# Antibody substitutions at the surface of a BrnT family toxin

The target is a BrnT family toxin from Alphaproteobacteria.

Target sequence: MTFEWDDEKNTSNVAKHGLSFETACRIFEGVVISASDDRFDYGEVRTNSIGAIDGVAIVVVTHTDRNGRIRLISARPAKRKERARYAQALQERAQPG

Starting Fv, with VH and VL each numbered sequentially: VH: QVQLQESGPGLVKPSETLSLTCTVSGFSIDDARIHWVRQAPGKGLEWLGVINGDGSTFYNTPFTSRLTISVDTSKNQFSLKLSSVTAADTAVYYCARGPFDFIDHWGQGTLVTVSS VL: EIVLTQSPDFQSVTPKEKVTITCRASQSVGILLHWYQQKPDQSPKLLIKHASLLQSGIPSRFSGSGSGTDFTLTINSLEAEDAATYYCQQSLRYPWTFGQGTKLEIK

All structures and binding effects here are computed predictions, not experimental measurements.

## The VH loops

Trial 1 makes VH p.Asn52Thr in CDR-H2, where the asparagine hydrogen-bonds to the backbone of target Val56. The substitution is predicted to leave the antibody binding more tightly, and it is carried forward. Threonine only grazes Val56, while VH Asp30 gains a backbone hydrogen bond and VH Asp31 a salt bridge, both to target Arg83. The benefit may therefore be indirect.

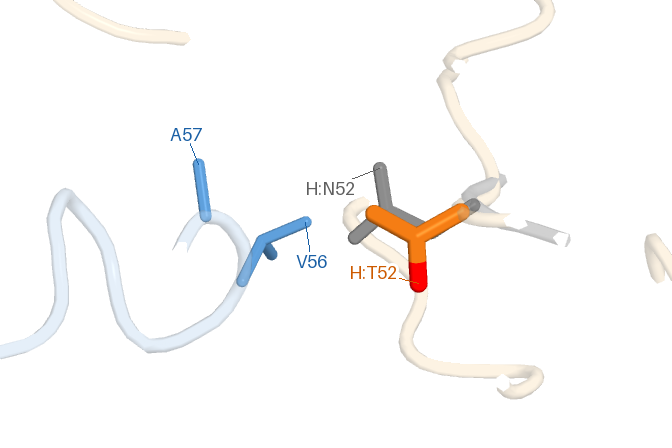
VH p.Asn52Thr beside target Val56 and Ala57, with the old side chain gray, the new one orange and target residues blue. Here and below, any dashes link polar atoms that lie close in one sampled model; the text goes by what most predictions agree on, which may be fewer bonds.

Trial 2 makes VH p.Asp101Gln in CDR-H3, where the aspartate hydrogen-bonds to target Ser20 and Thr23 and, backbone to backbone, to Gly18. Think of it as a large predicted downgrade from the best design so far. No reliable pose emerges, so the new contacts are unknown. The longer, neutral side chain may be unable to reproduce the aspartate's bonds.

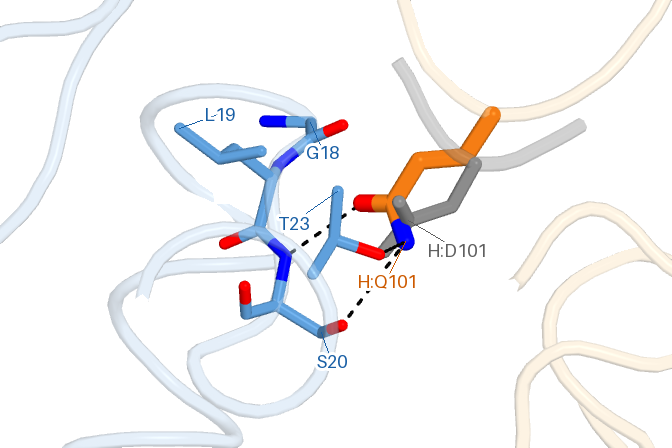
VH p.Asp101Gln beside target Gly18, Leu19, Ser20 and Thr23.

Trial 3 makes VH p.Ser56Leu in CDR-H2, replacing a serine that rests against target Val56. Introduced into this binder, leucine is a predicted improvement, and it is kept. It meets the same valine, probably offering a better hydrophobic match. VH Phe58 also gains contact with target Asp54, while VH Asp101 loses its backbone bond to target Gly18.

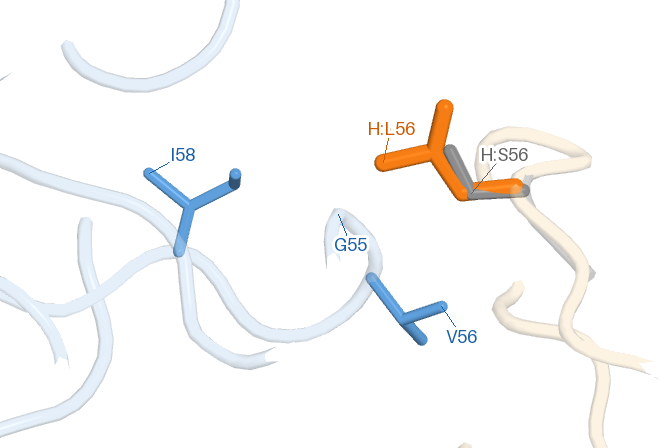
VH p.Ser56Leu beside target Gly55, Val56 and Ile58.

Trial 4 makes VH p.Asp30Tyr in CDR-H1, where the aspartate now only brushes target Arg80 and Arg83. The computed call is that binding is about flat, so aspartate stays. Tyrosine lies against Arg80 and makes a backbone hydrogen bond to Arg83, but these contacts apparently add little.

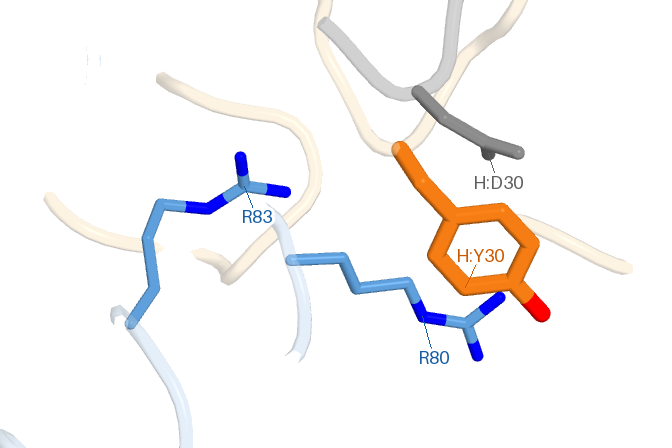
VH p.Asp30Tyr beside target Arg80 and Arg83.

Trial 5 makes VH p.Asp101Thr, replacing the hydrogen-bond partner of target Ser20 and Thr23. The antibody is expected to bind less tightly. Threonine barely reaches target Gly18 and Thr23, and contact is lost between VH Pro99 and Gly18 and between VL Ile31 and target Glu22. A hydroxyl seems a poor stand-in for the carboxylate.

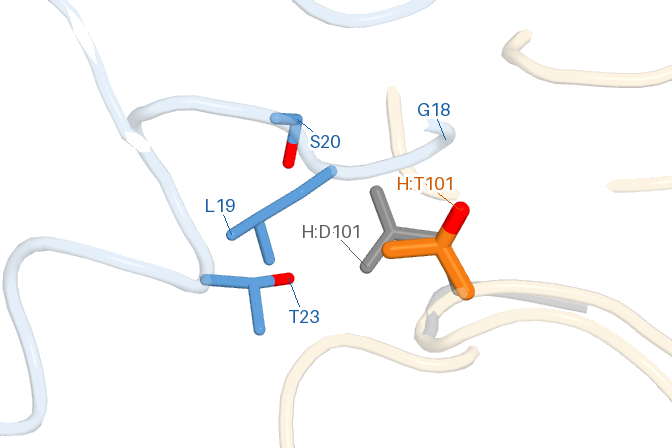
VH p.Asp101Thr beside target Gly18, Leu19, Ser20 and Thr23.

## CDR-H2 and target Val56

Trial 6 makes VH p.Thr52Glu, replacing a threonine that packs against target Val56 in the best design so far. Think of this as a large downgrade to predicted binding. Glutamate only skims target Val56 and Ala57, and gains elsewhere, including VH Phe100 against target Ile53, do not compensate. Placing a charge beside these nonpolar residues is probably costly.

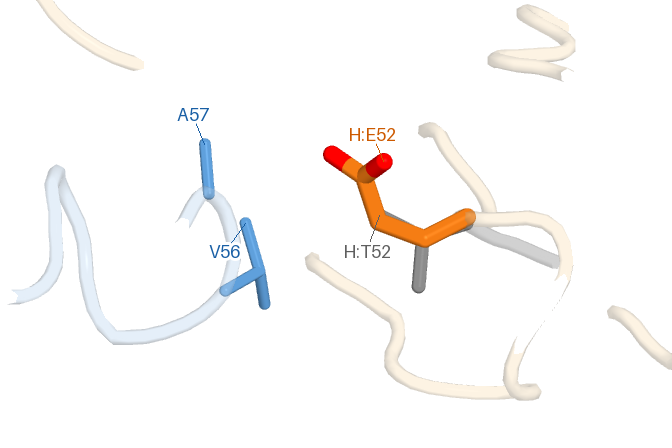
VH p.Thr52Glu beside target Val56 and Ala57.

Trial 7 makes VH p.Leu56Gln, exchanging the leucine on target Val56 for a polar residue of similar size. In this binder, it is a predicted setback. Glutamine still contacts the valine, which suggests that hydrophobic character matters beyond simply filling the space.

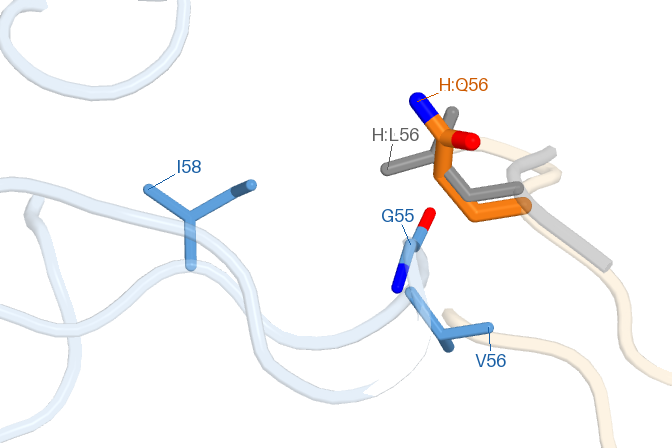
VH p.Leu56Gln beside target Gly55, Val56 and Ile58.

Trial 8 makes VH p.Leu56Ile, swapping the same leucine on target Val56 for its isomer. Here the prediction is roughly flat, and leucine stays. Isoleucine keeps the valine contact, which may be enough, although the VH Asp31 salt bridge to target Arg83 and the VH Phe58 contact with target Asp54 disappear.

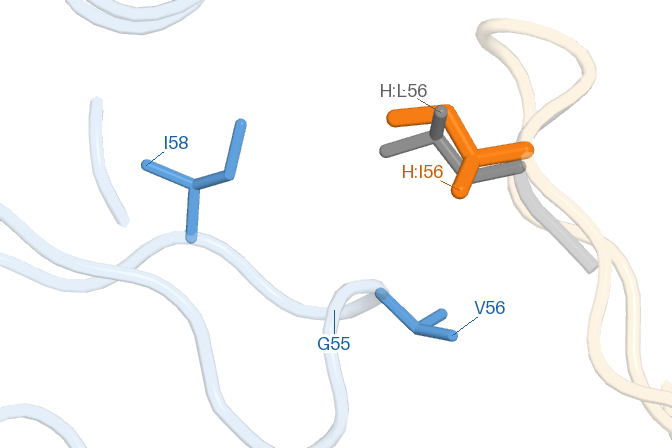
VH p.Leu56Ile beside target Gly55, Val56 and Ile58.

Trial 9 makes VH p.Thr52Asp, again changing the threonine against target Val56. Modelled binding is left far weaker. Aspartate hardly touches the valine. As with glutamate, the likely cost is a carboxylate partly stripped of water beside a nonpolar surface.

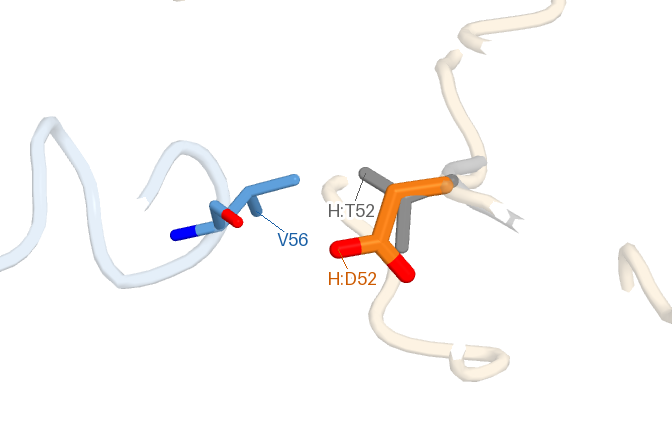
VH p.Thr52Asp beside target Val56.

## Across the VH and VL surfaces

Trial 10 combines VH p.Asp54Thr in CDR-H2 with VL p.Arg93Ser in CDR-L3. The aspartate forms a salt bridge with target Arg83; the arginine forms one with target Glu29 and lies against the like-charged target Arg26. Think of the pair as a large predicted downgrade. The pose is too uncertain to assign new contacts. Removing the salt bridges is a plausible cause, but neither substitution can be blamed individually.

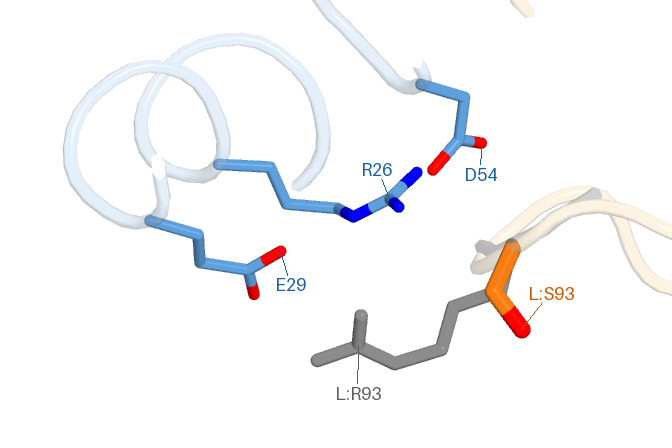
VL p.Arg93Ser beside target Arg26, Glu29 and Asp54.

Trial 11 combines VH p.Phe100Val in CDR-H3 with VL p.Ile31Lys in CDR-L1. The phenylalanine touches target Leu19, Ala57, Val59 and Pro77 and shares a backbone hydrogen bond with Gly18; the isoleucine rests on target Glu22. Introduced together, they are a large predicted improvement, and both are carried forward.

Valine keeps the Gly18, Leu19 and Ala57 contacts, while lysine only grazes Glu22, with no salt bridge. VH Arg33 now meets target Ala57, and VH Asp101 regains its backbone bond to target Gly18, although VL Tyr94 loses its own to target Asp54. A smaller residue may let CDR-H3 settle better, but the two substitutions' contributions cannot be separated.

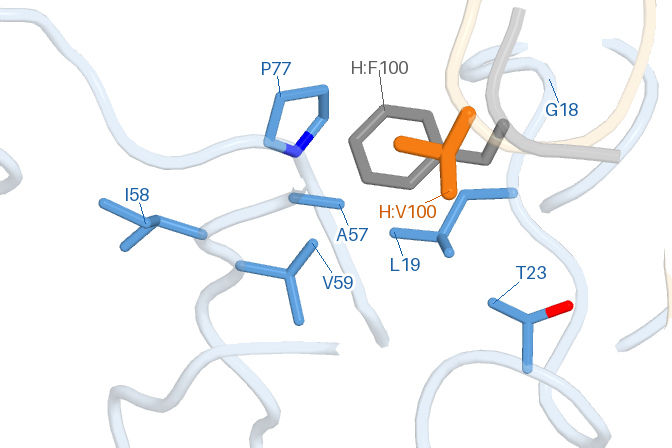
VH p.Phe100Val beside target Gly18, Leu19, Ala57, Val59 and Pro77.

## CDR-H3 and the target loop around Leu19

Trial 12 makes VH p.Val100Trp, where the valine touches target Leu19 and Ala57 and bonds to the Gly18 backbone. The call is that predicted binding is sharply down. Tryptophan reaches target Val59 and Pro77 as well, but VH positions 100 and 101 lose their backbone bonds to Gly18, and VH Pro99 loses contact with it. The bulky ring probably displaces the loop.

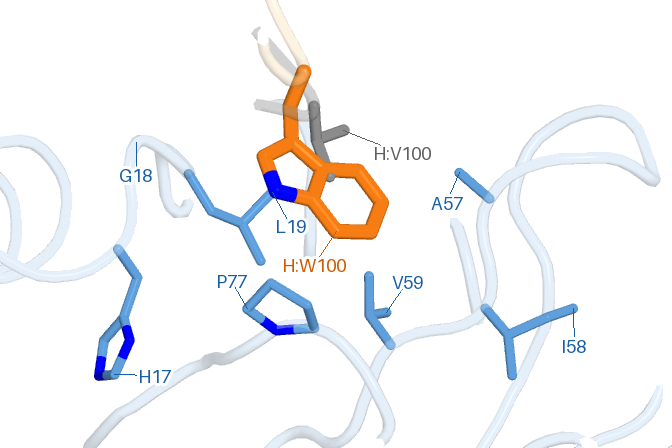
VH p.Val100Trp beside target Gly18, Leu19, Ala57, Val59 and Pro77.

Trial 13 makes VH p.Asp101Leu, where the aspartate lies against target Gly18 and Leu19 and hydrogen-bonds to Gly18, Ser20 and Thr23. This is expected to leave the antibody binding far less tightly. Leucine touches target Val14, Leu19, Ser20 and Thr23, but retains only the backbone bond to Gly18. Hydrogen bonds from VH Val100 to target Gly18 and VL His50 to target Glu22 also vanish. Nonpolar packing apparently cannot replace this polar network.

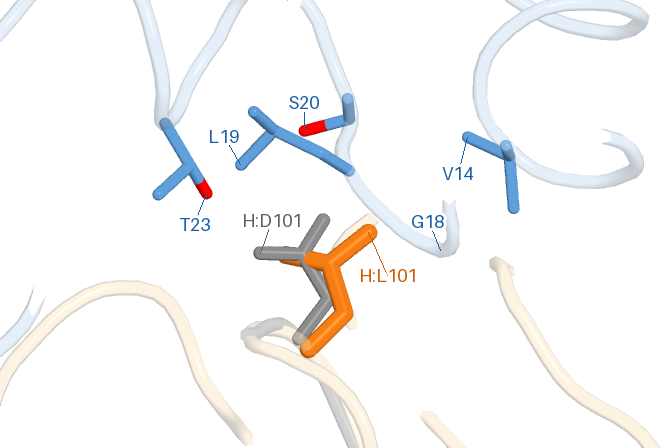
VH p.Asp101Leu beside target Val14, Gly18, Leu19, Ser20 and Thr23.

## CDR-H2 and CDR-H1

Trial 14 makes VH p.Thr52Met, lengthening the side chain that sits on target Val56. Think of it as a downgrade to modelled binding. Methionine keeps that contact, but VH Arg33 and VH Val100 come away from target Ala57, and VH Asp54 no longer packs against target Arg83. The extra length may crowd its neighbors.

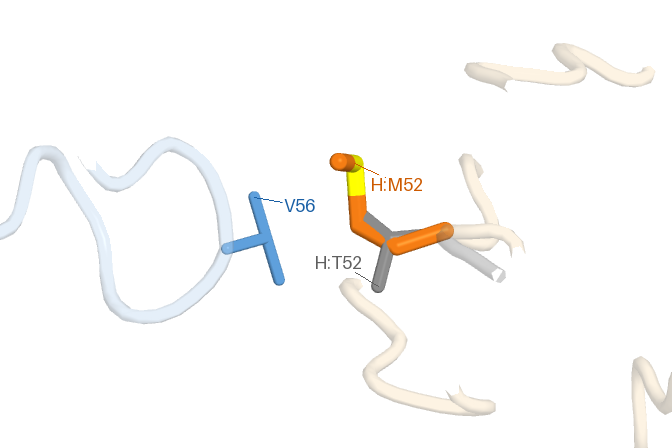
VH p.Thr52Met beside target Val56.

Trial 15 combines VH p.Asp31Glu and VH p.Leu56Ile, replacing a salt-bridge partner of target Arg83 and a packing partner of target Val56. In this binder, the pair is predicted to be about neutral, and it is not kept. Isoleucine stays on Val56, while glutamate scarcely reaches Arg83. VH Arg33 and VH Thr52 lose their packing against target Ala57 and Val56, respectively. VH Asp30 picks up a salt bridge to Arg83, which may compensate.

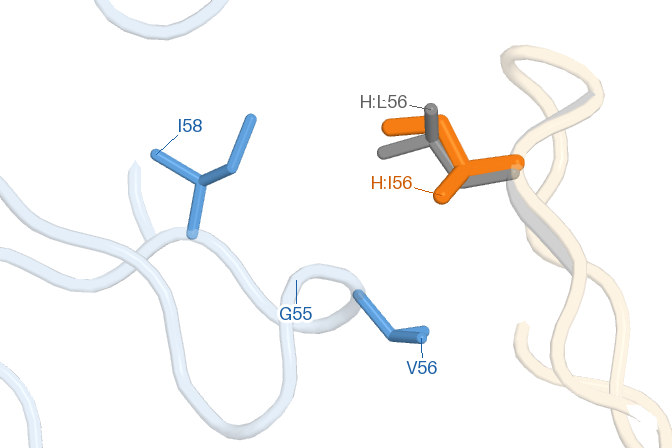
VH p.Leu56Ile beside target Gly55, Val56 and Ile58.

## The whole interface

The best design overall comes from trial 11 and carries VH p.Asn52Thr, VH p.Ser56Leu, VH p.Phe100Val and VL p.Ile31Lys. It is predicted to bind far better than the starting Fv, with a confidently modelled interface.

Final sequence: VH: QVQLQESGPGLVKPSETLSLTCTVSGFSIDDARIHWVRQAPGKGLEWLGVITGDGLTFYNTPFTSRLTISVDTSKNQFSLKLSSVTAADTAVYYCARGPVDFIDHWGQGTLVTVSS VL: EIVLTQSPDFQSVTPKEKVTITCRASQSVGKLLHWYQQKPDQSPKLLIKHASLLQSGIPSRFSGSGSGTDFTLTINSLEAEDAATYYCQQSLRYPWTFGQGTKLEIK

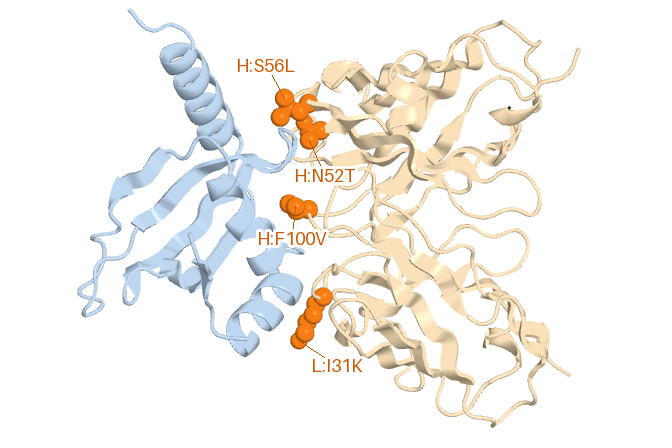
The final complex, with the target pale blue, the binder pale orange and side chains that differ from the start as orange spheres.

Against this target, the predictions favor aspartate at VH 101, hydrogen-bonded to target Ser20 and Thr23; glutamine, threonine and leucine all fall short. At VH 100 they favor compact valine over tryptophan against target Leu19 and Ala57, with the backbone bond to Gly18 intact. Valine's advantage over phenylalanine is seen only alongside VL Lys31.

Around target Val56, they favor small, uncharged threonine at VH 52 and hydrophobic leucine or isoleucine at VH 56. VH 30 and 31 appear more tolerant. The changes to avoid are acidic or long side chains at VH 52, polar ones at VH 56, and joint removal of VH Asp54 and VL Arg93, the salt-bridge partners of target Arg83 and Glu29.